Mutations in a minibinder against a Bacillus cereus group ATPase

The target is an ATPase from the Bacillus cereus group, possibly a single domain of it: MFPEEEDFHNVGVVMNKKSEHIISENMQLHFLEIPKVIREWQEDRMDPWDDILARWLLLFPAYEDEKLTTILEGIAMEKDPVLKKAIEDWERLSSDKDFLRLYEAREKAIKDRISEIETAEEKAAKKAEEETRIATKIEIIHNLIKMGLPIEQIAKAADLSVEEVNEILQK

The starting minibinder has 68 residues: QPRPPIDYVQLVTQPARDDDDDDDDRSTVVYARVGGEGLSPAQRAELSTDYAPILEPIAELVRERARR

Every structure and every effect of a mutation described here is inferred from a model's predictions, and none is measured.

The first mutant changes binder residues Gln1 to Glu, Asp7 to Val, Gln10 to Arg and Val62 to Asn, and is predicted to bind far worse than the start, which remains the parent sequence. The model cannot place it reliably. In the parent, Asp7 forms a salt bridge with target Arg106, and Val62 rests against target His30, Leu32 and Leu53. Removing that charge and making a hydrophobic contact polar are both plausible causes.

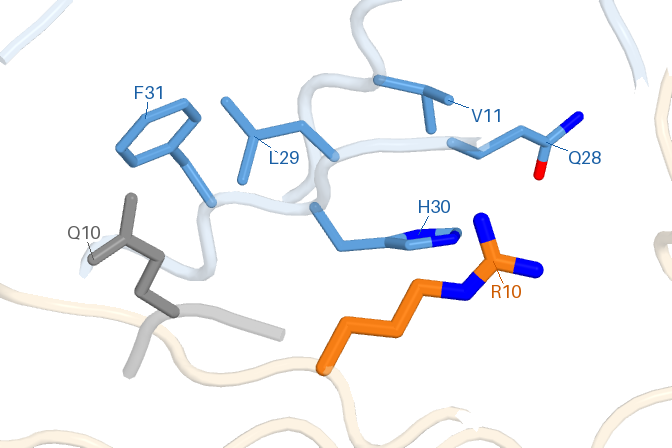
Gln10 to Arg, laid onto the earlier pose near target Leu29 and Phe31, with the old side chain gray, the new one orange and target residues blue. In every panel, a dashed line is a polar contact in that particular model; the description keeps to bonds found in a majority of the models.

Arg3 to Val, Val34 to Phe, Tyr51 to Met and Arg65 to Met together reduce predicted binding and are dropped. Val34 touches target Phe60, whereas the larger Phe34 finds no stable partner. Met51 keeps target Phe60 and Trp90 but trades Phe99 for Leu93. Binder Val9 also loses Phe60, so poorer packing around that ring may be responsible.

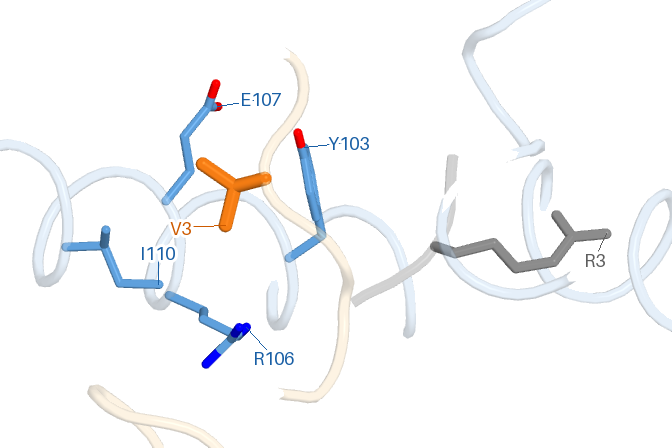
Arg3 to Val near target Tyr103, Arg106, Glu107 and Ile110, with the old binder laid onto the new pose.

With Pro2 to Val, Tyr8 to Phe, Val12 to Ile and Glu37 to Gln, predicted binding is essentially unchanged, and the parent stays. Val2 gains target Tyr103, Ile12 settles against target Leu29, and Phe8 keeps target Met1. Gln37, being neutral, gives up the salt bridge to target Arg113. The gains and losses may cancel.

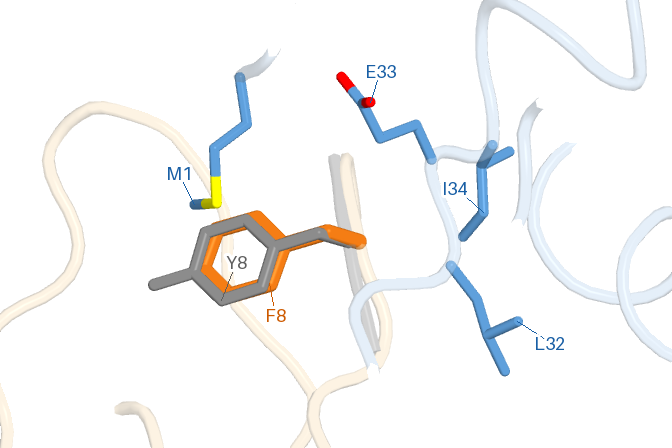
Tyr8 to Phe beside target Met1, Leu32, Glu33 and Ile34.

The combination of Ile6 to Val, Asp7 to Thr, Ile54 to Val and Val62 to Asn is far inferior by the score and is discarded. No dependable arrangement of the complex emerges. Both shortened isoleucines contact target Phe60 in the parent. Like the first mutant, this one removes Asp7 and introduces Asn62, which casts suspicion on those changes without separating them.

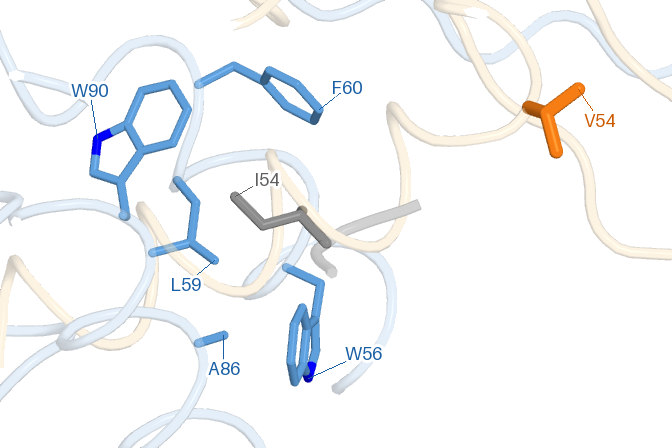
Ile54 to Val, laid onto the earlier pose among target Trp56, Leu59, Phe60 and Trp90.

A mutant carrying Val9 to Met, Thr13 to Glu, Gln14 to Trp and Gln43 to Phe is much less likely to bind, by the model, and is also set aside. Its placement is uncertain. In the parent, the binder's first strand pairs with the target's backbone, Val9 with target Leu32 and Thr13 with target Gln28, and Thr13 also hydrogen bonds to target His30. Larger side chains may disturb this close pairing.

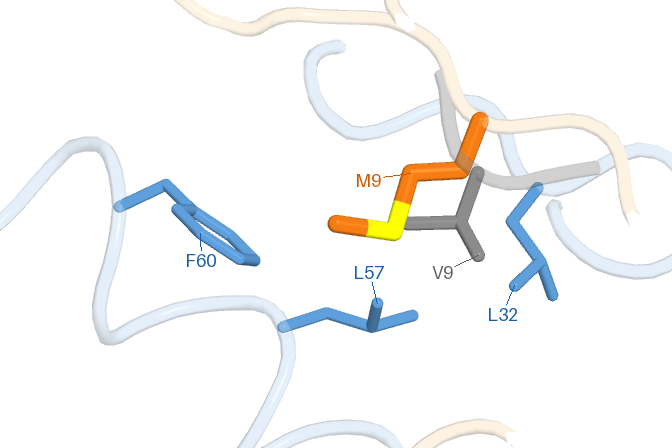
Val9 to Met with target Leu32, Leu57 and Phe60.

Arg3 to Val, Tyr8 to Ser, Glu37 to Gln and Leu47 to Asn are predicted to weaken binding and are not kept. The binder shifts. Asn47 hydrogen bonds to target Lys97, where leucine lay against Phe99 and Leu102, while Ser8 only grazes the target and Val3 and Gln37 make no lasting contact. The new polar bond seems a poor exchange for hydrophobic packing.

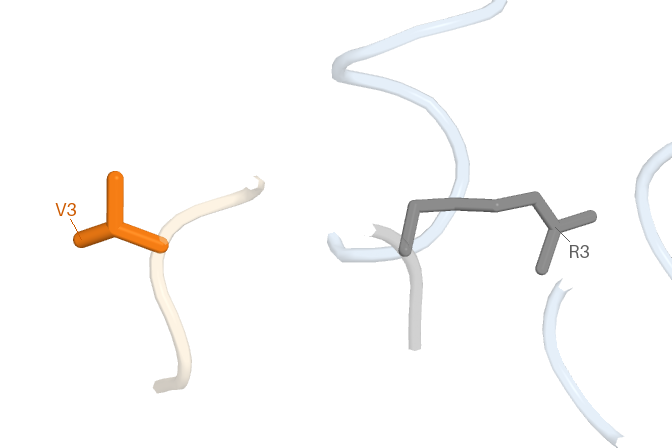
Arg3 to Val, with the old binder laid onto the new pose and no target residue close enough to draw.

Pro15 to Arg, made alone, is predicted to bind better and enters the parent sequence. Both residues touch target Asn26 from the end of the first strand, but arginine adds a backbone-to-backbone hydrogen bond with it. Proline lacks an amide hydrogen and restricts the backbone, so the benefit probably comes from longer strand pairing more than from the new charge.

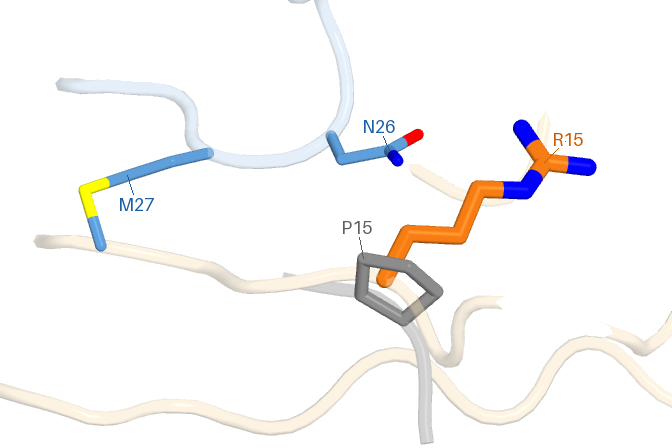
Pro15 to Arg beside target Asn26 and Met27.

The next mutant combines Gln1 to Ser, Gln10 to Glu, Val12 to Trp and Pro57 to Arg, and predicted binding is improved. All four are carried forward. Val12 scarcely reaches the target strand, whereas the broad tryptophan ring lies on target Met27 and Leu29. Glu10 and Arg57 keep their predecessors' partners, and Ser1 only brushes the target. Added burial at position 12 is a likely contributor, as is removing a proline from the binder's helix.

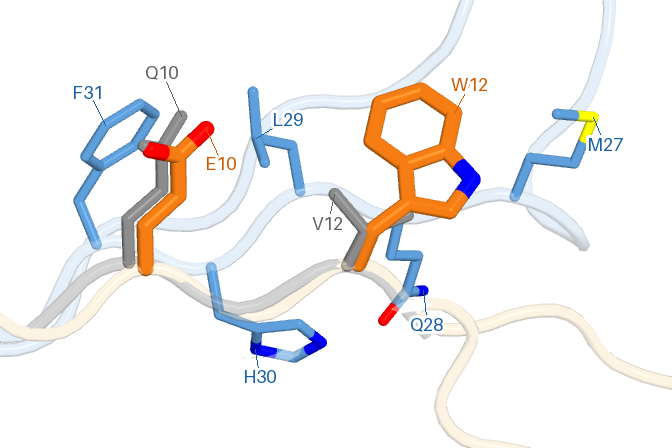
Gln10 to Glu and Val12 to Trp along target Met27 through Phe31.

Ala66 to Leu leaves predicted binding about the same and is not adopted here. The longer side chain reaches target His30 from the end of the helix, but binder Val62 loses both His30 and Leu32. One contact appears to substitute for others.

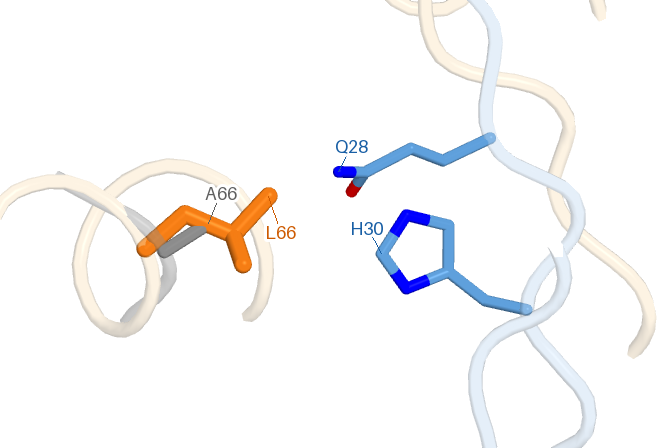
Ala66 to Leu near target Gln28 and His30.

Pro5 to Val is level with the parent by the score, so proline stays. This loop residue leans on target Arg106 in the parent, and valine has no regular partner. That particular contact seems to matter little.

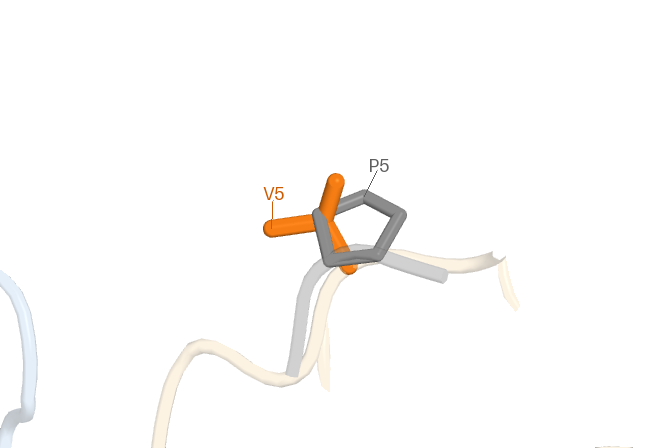
Pro5 to Val, with the old binder laid onto the new pose and no target residue within drawing range.

Leu11 to Met, Asp18 to Ala, Asp50 to Met and Ala66 to Leu are together predicted to strengthen binding, and this mutant becomes the parent sequence. On the helix, Asp50 touches only target Leu93, while Met50 also reaches Asp98, Phe99 and Leu102. A flexible nonpolar chain plausibly suits this largely hydrophobic patch better than a carboxylate. Met11 preserves the pairing with target His30, Leu66 touches that same residue, and Ala18 stays off the interface. Binder Pro2 and Arg3 gain contacts too, so the credit may be shared.

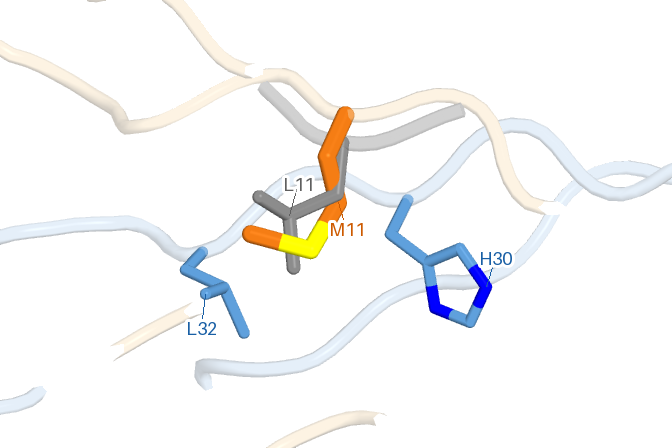
Leu11 to Met beside target His30 and Leu32.

Met50 to Lys is predicted to bind worse, and methionine is retained. Lysine forms a salt bridge with target Asp96 but abandons the packing against Leu93, Asp98, Phe99 and Leu102, and binder Arg3 loses contacts as well. This single mutation supports the inference that nonpolar packing at position 50 is worth more than a charge pair.

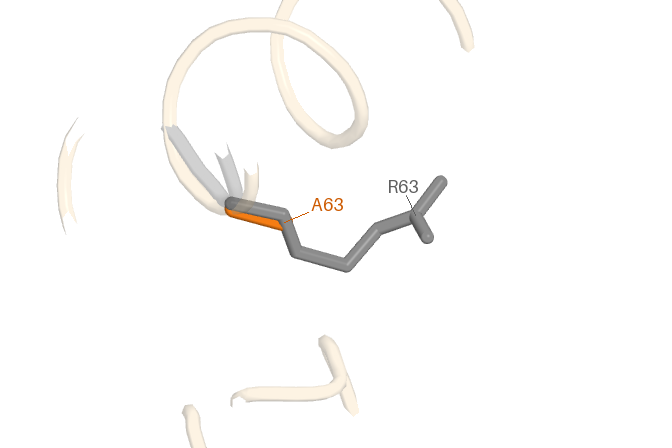
Arg63 to Ala.



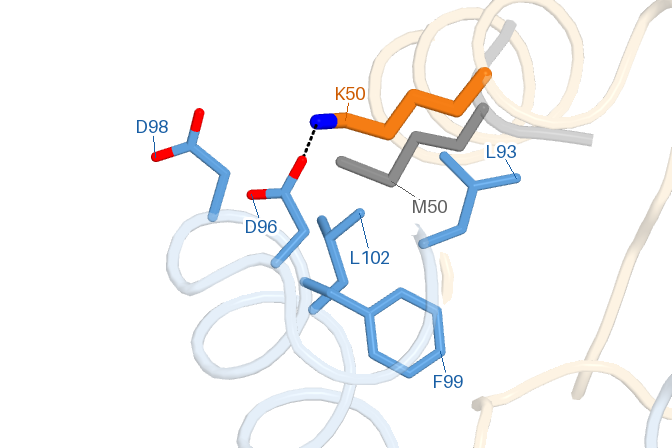
Glu46 to Arg makes no appreciable difference to predicted binding, and the parent stands. Glu46, on the helix, pairs with target Arg101 while sitting near the like charge of target Asp98. Arginine pairs with Asp98 instead, and both touch target Leu102. With opposite charges side by side, the target apparently accommodates either.



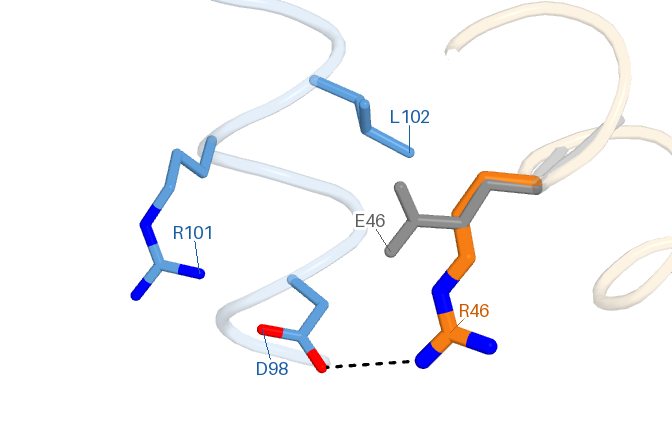
Glu46 to Arg with target Asp98, Arg101 and Leu102.

Pro2 to Ile, Glu10 to Tyr, Leu47 to His and Ile58 to Phe greatly reduce predicted binding and are discarded. His47 loses leucine's hold on target Phe99 and Leu102, Tyr10 loses target Leu29, and binder Arg3 loses its salt bridge to target Glu107. Phe58 touches more of the target than isoleucine does, without rescuing the mutant. A polar replacement for Leu47 again accompanies a decline, though it is not isolated.

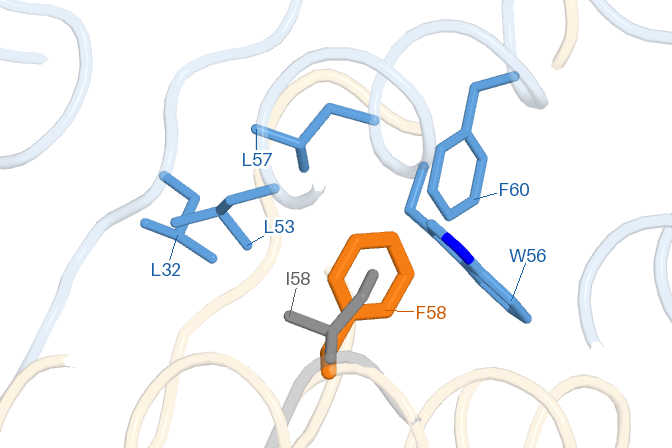
Ile58 to Phe among target Leu32, Leu53, Trp56, Leu57 and Phe60.

A mutant with Trp12 to Val, Tyr31 to His, Gln43 to Glu and Arg57 to Pro is inferior by the score and is dropped. Trp12 now spans target Val14, Met27, Gln28 and Leu29, of which valine keeps only Met27. Glu43 and Pro57 retain the existing partners, and His31 lies off the interface. The result fits a benefit from Trp12, Arg57 or both, since they are again changed together.

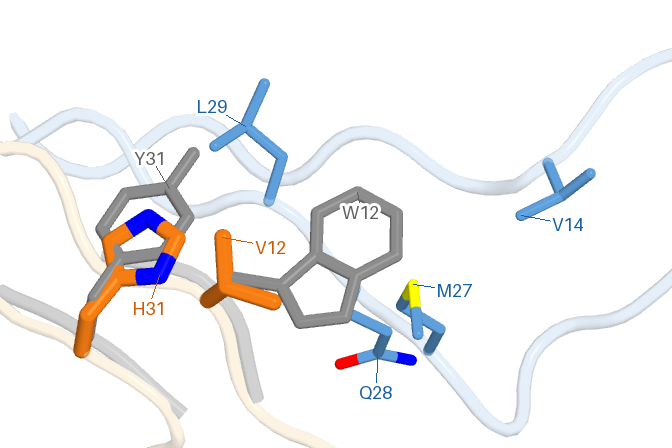
Trp12 to Val and Tyr31 to His with target Val14, Met27, Gln28 and Leu29.

Pro5 to Gly makes the design less likely to bind, by the model, so proline remains. In this parent its ring nestles against target Phe60, Phe99 and Tyr103. Glycine keeps only the backbone hydrogen bond to target Arg106, and binder Pro2 and Arg3 lose contacts. Lost packing and a looser loop may both contribute. Valine, tolerated in an earlier parent, is bulkier and less flexible than glycine.

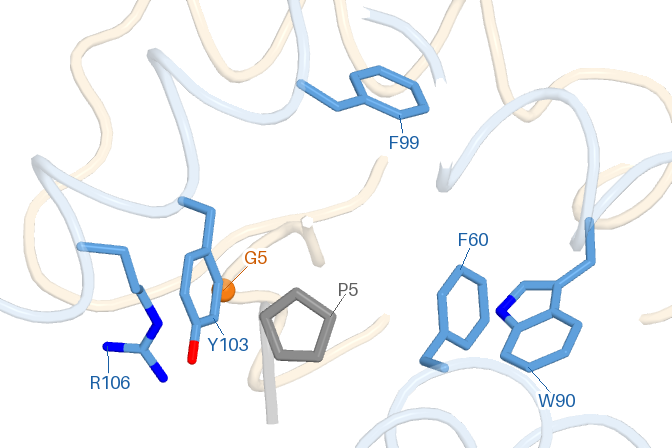
Pro5 to Gly with target Phe60, Phe99, Tyr103 and Arg106.

Val30 to Leu leaves predicted binding effectively unchanged and is not taken up. On the binder's second strand, valine has no consistent target contact and leucine only skims target Met27, probably too lightly to matter.

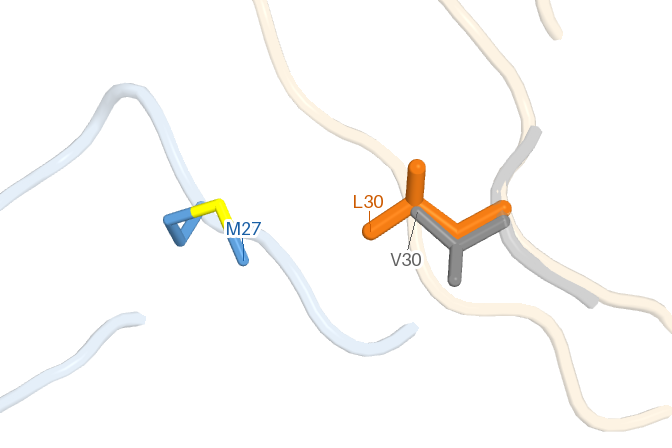
Val30 to Leu near target Met27.

The best design overall carries Gln1 to Ser, Gln10 to Glu, Leu11 to Met, Val12 to Trp, Pro15 to Arg, Asp18 to Ala, Asp50 to Met, Pro57 to Arg and Ala66 to Leu. It keeps Arg63: Arg63 to Ala, tried just before Met50 to Lys, leaves predicted binding about unchanged, with neither side chain steadily touching the target. The design is predicted to bind far better than the start, with a confidently modelled interface.

Its sequence is: SPRPPIDYVEMWTQRARADDDDDDDRSTVVYARVGGEGLSPAQRAELSTMYAPILERIAELVRERLRR

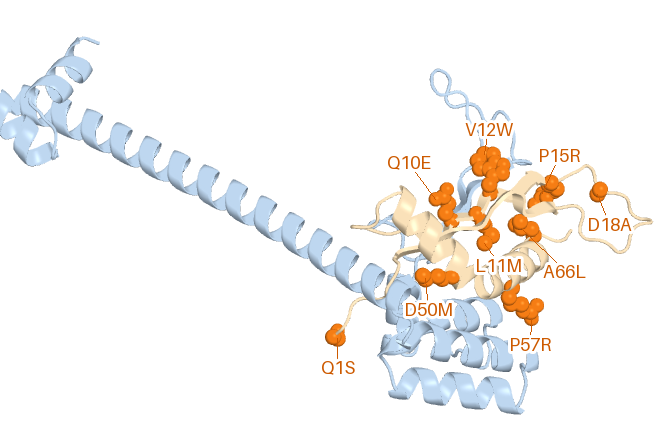
The whole final complex, with the target pale blue, the binder pale orange and side chains that differ from the start as orange spheres.

The predictions favor a binder strand, residues 7 to 15, whose backbone pairs with target Ile34, Leu32, His30, Gln28 and Asn26. Position 15 does better with a residue that can complete this pairing than with proline. A large aromatic at position 12 appears useful for covering target Met27 and Leu29, while compact Val9 and Thr13, and Asp7 facing target Arg106, are safest left alone.

They also favor a helix that presents nonpolar side chains: Leu47 and Met50 toward target Phe99 and Leu102, Tyr51, Ile54 and Ile58 around target Phe60, and Leu61 and Val62 against target Leu53. Binder positions 30, 46 and 63 tolerate the substitutions tried. The clearest things to avoid are lysine at position 50 and glycine at position 5. Polar residues at 47 or 62 and the loss of Asp7 also look unfavorable for predicted binding, although that evidence comes only from combined mutations.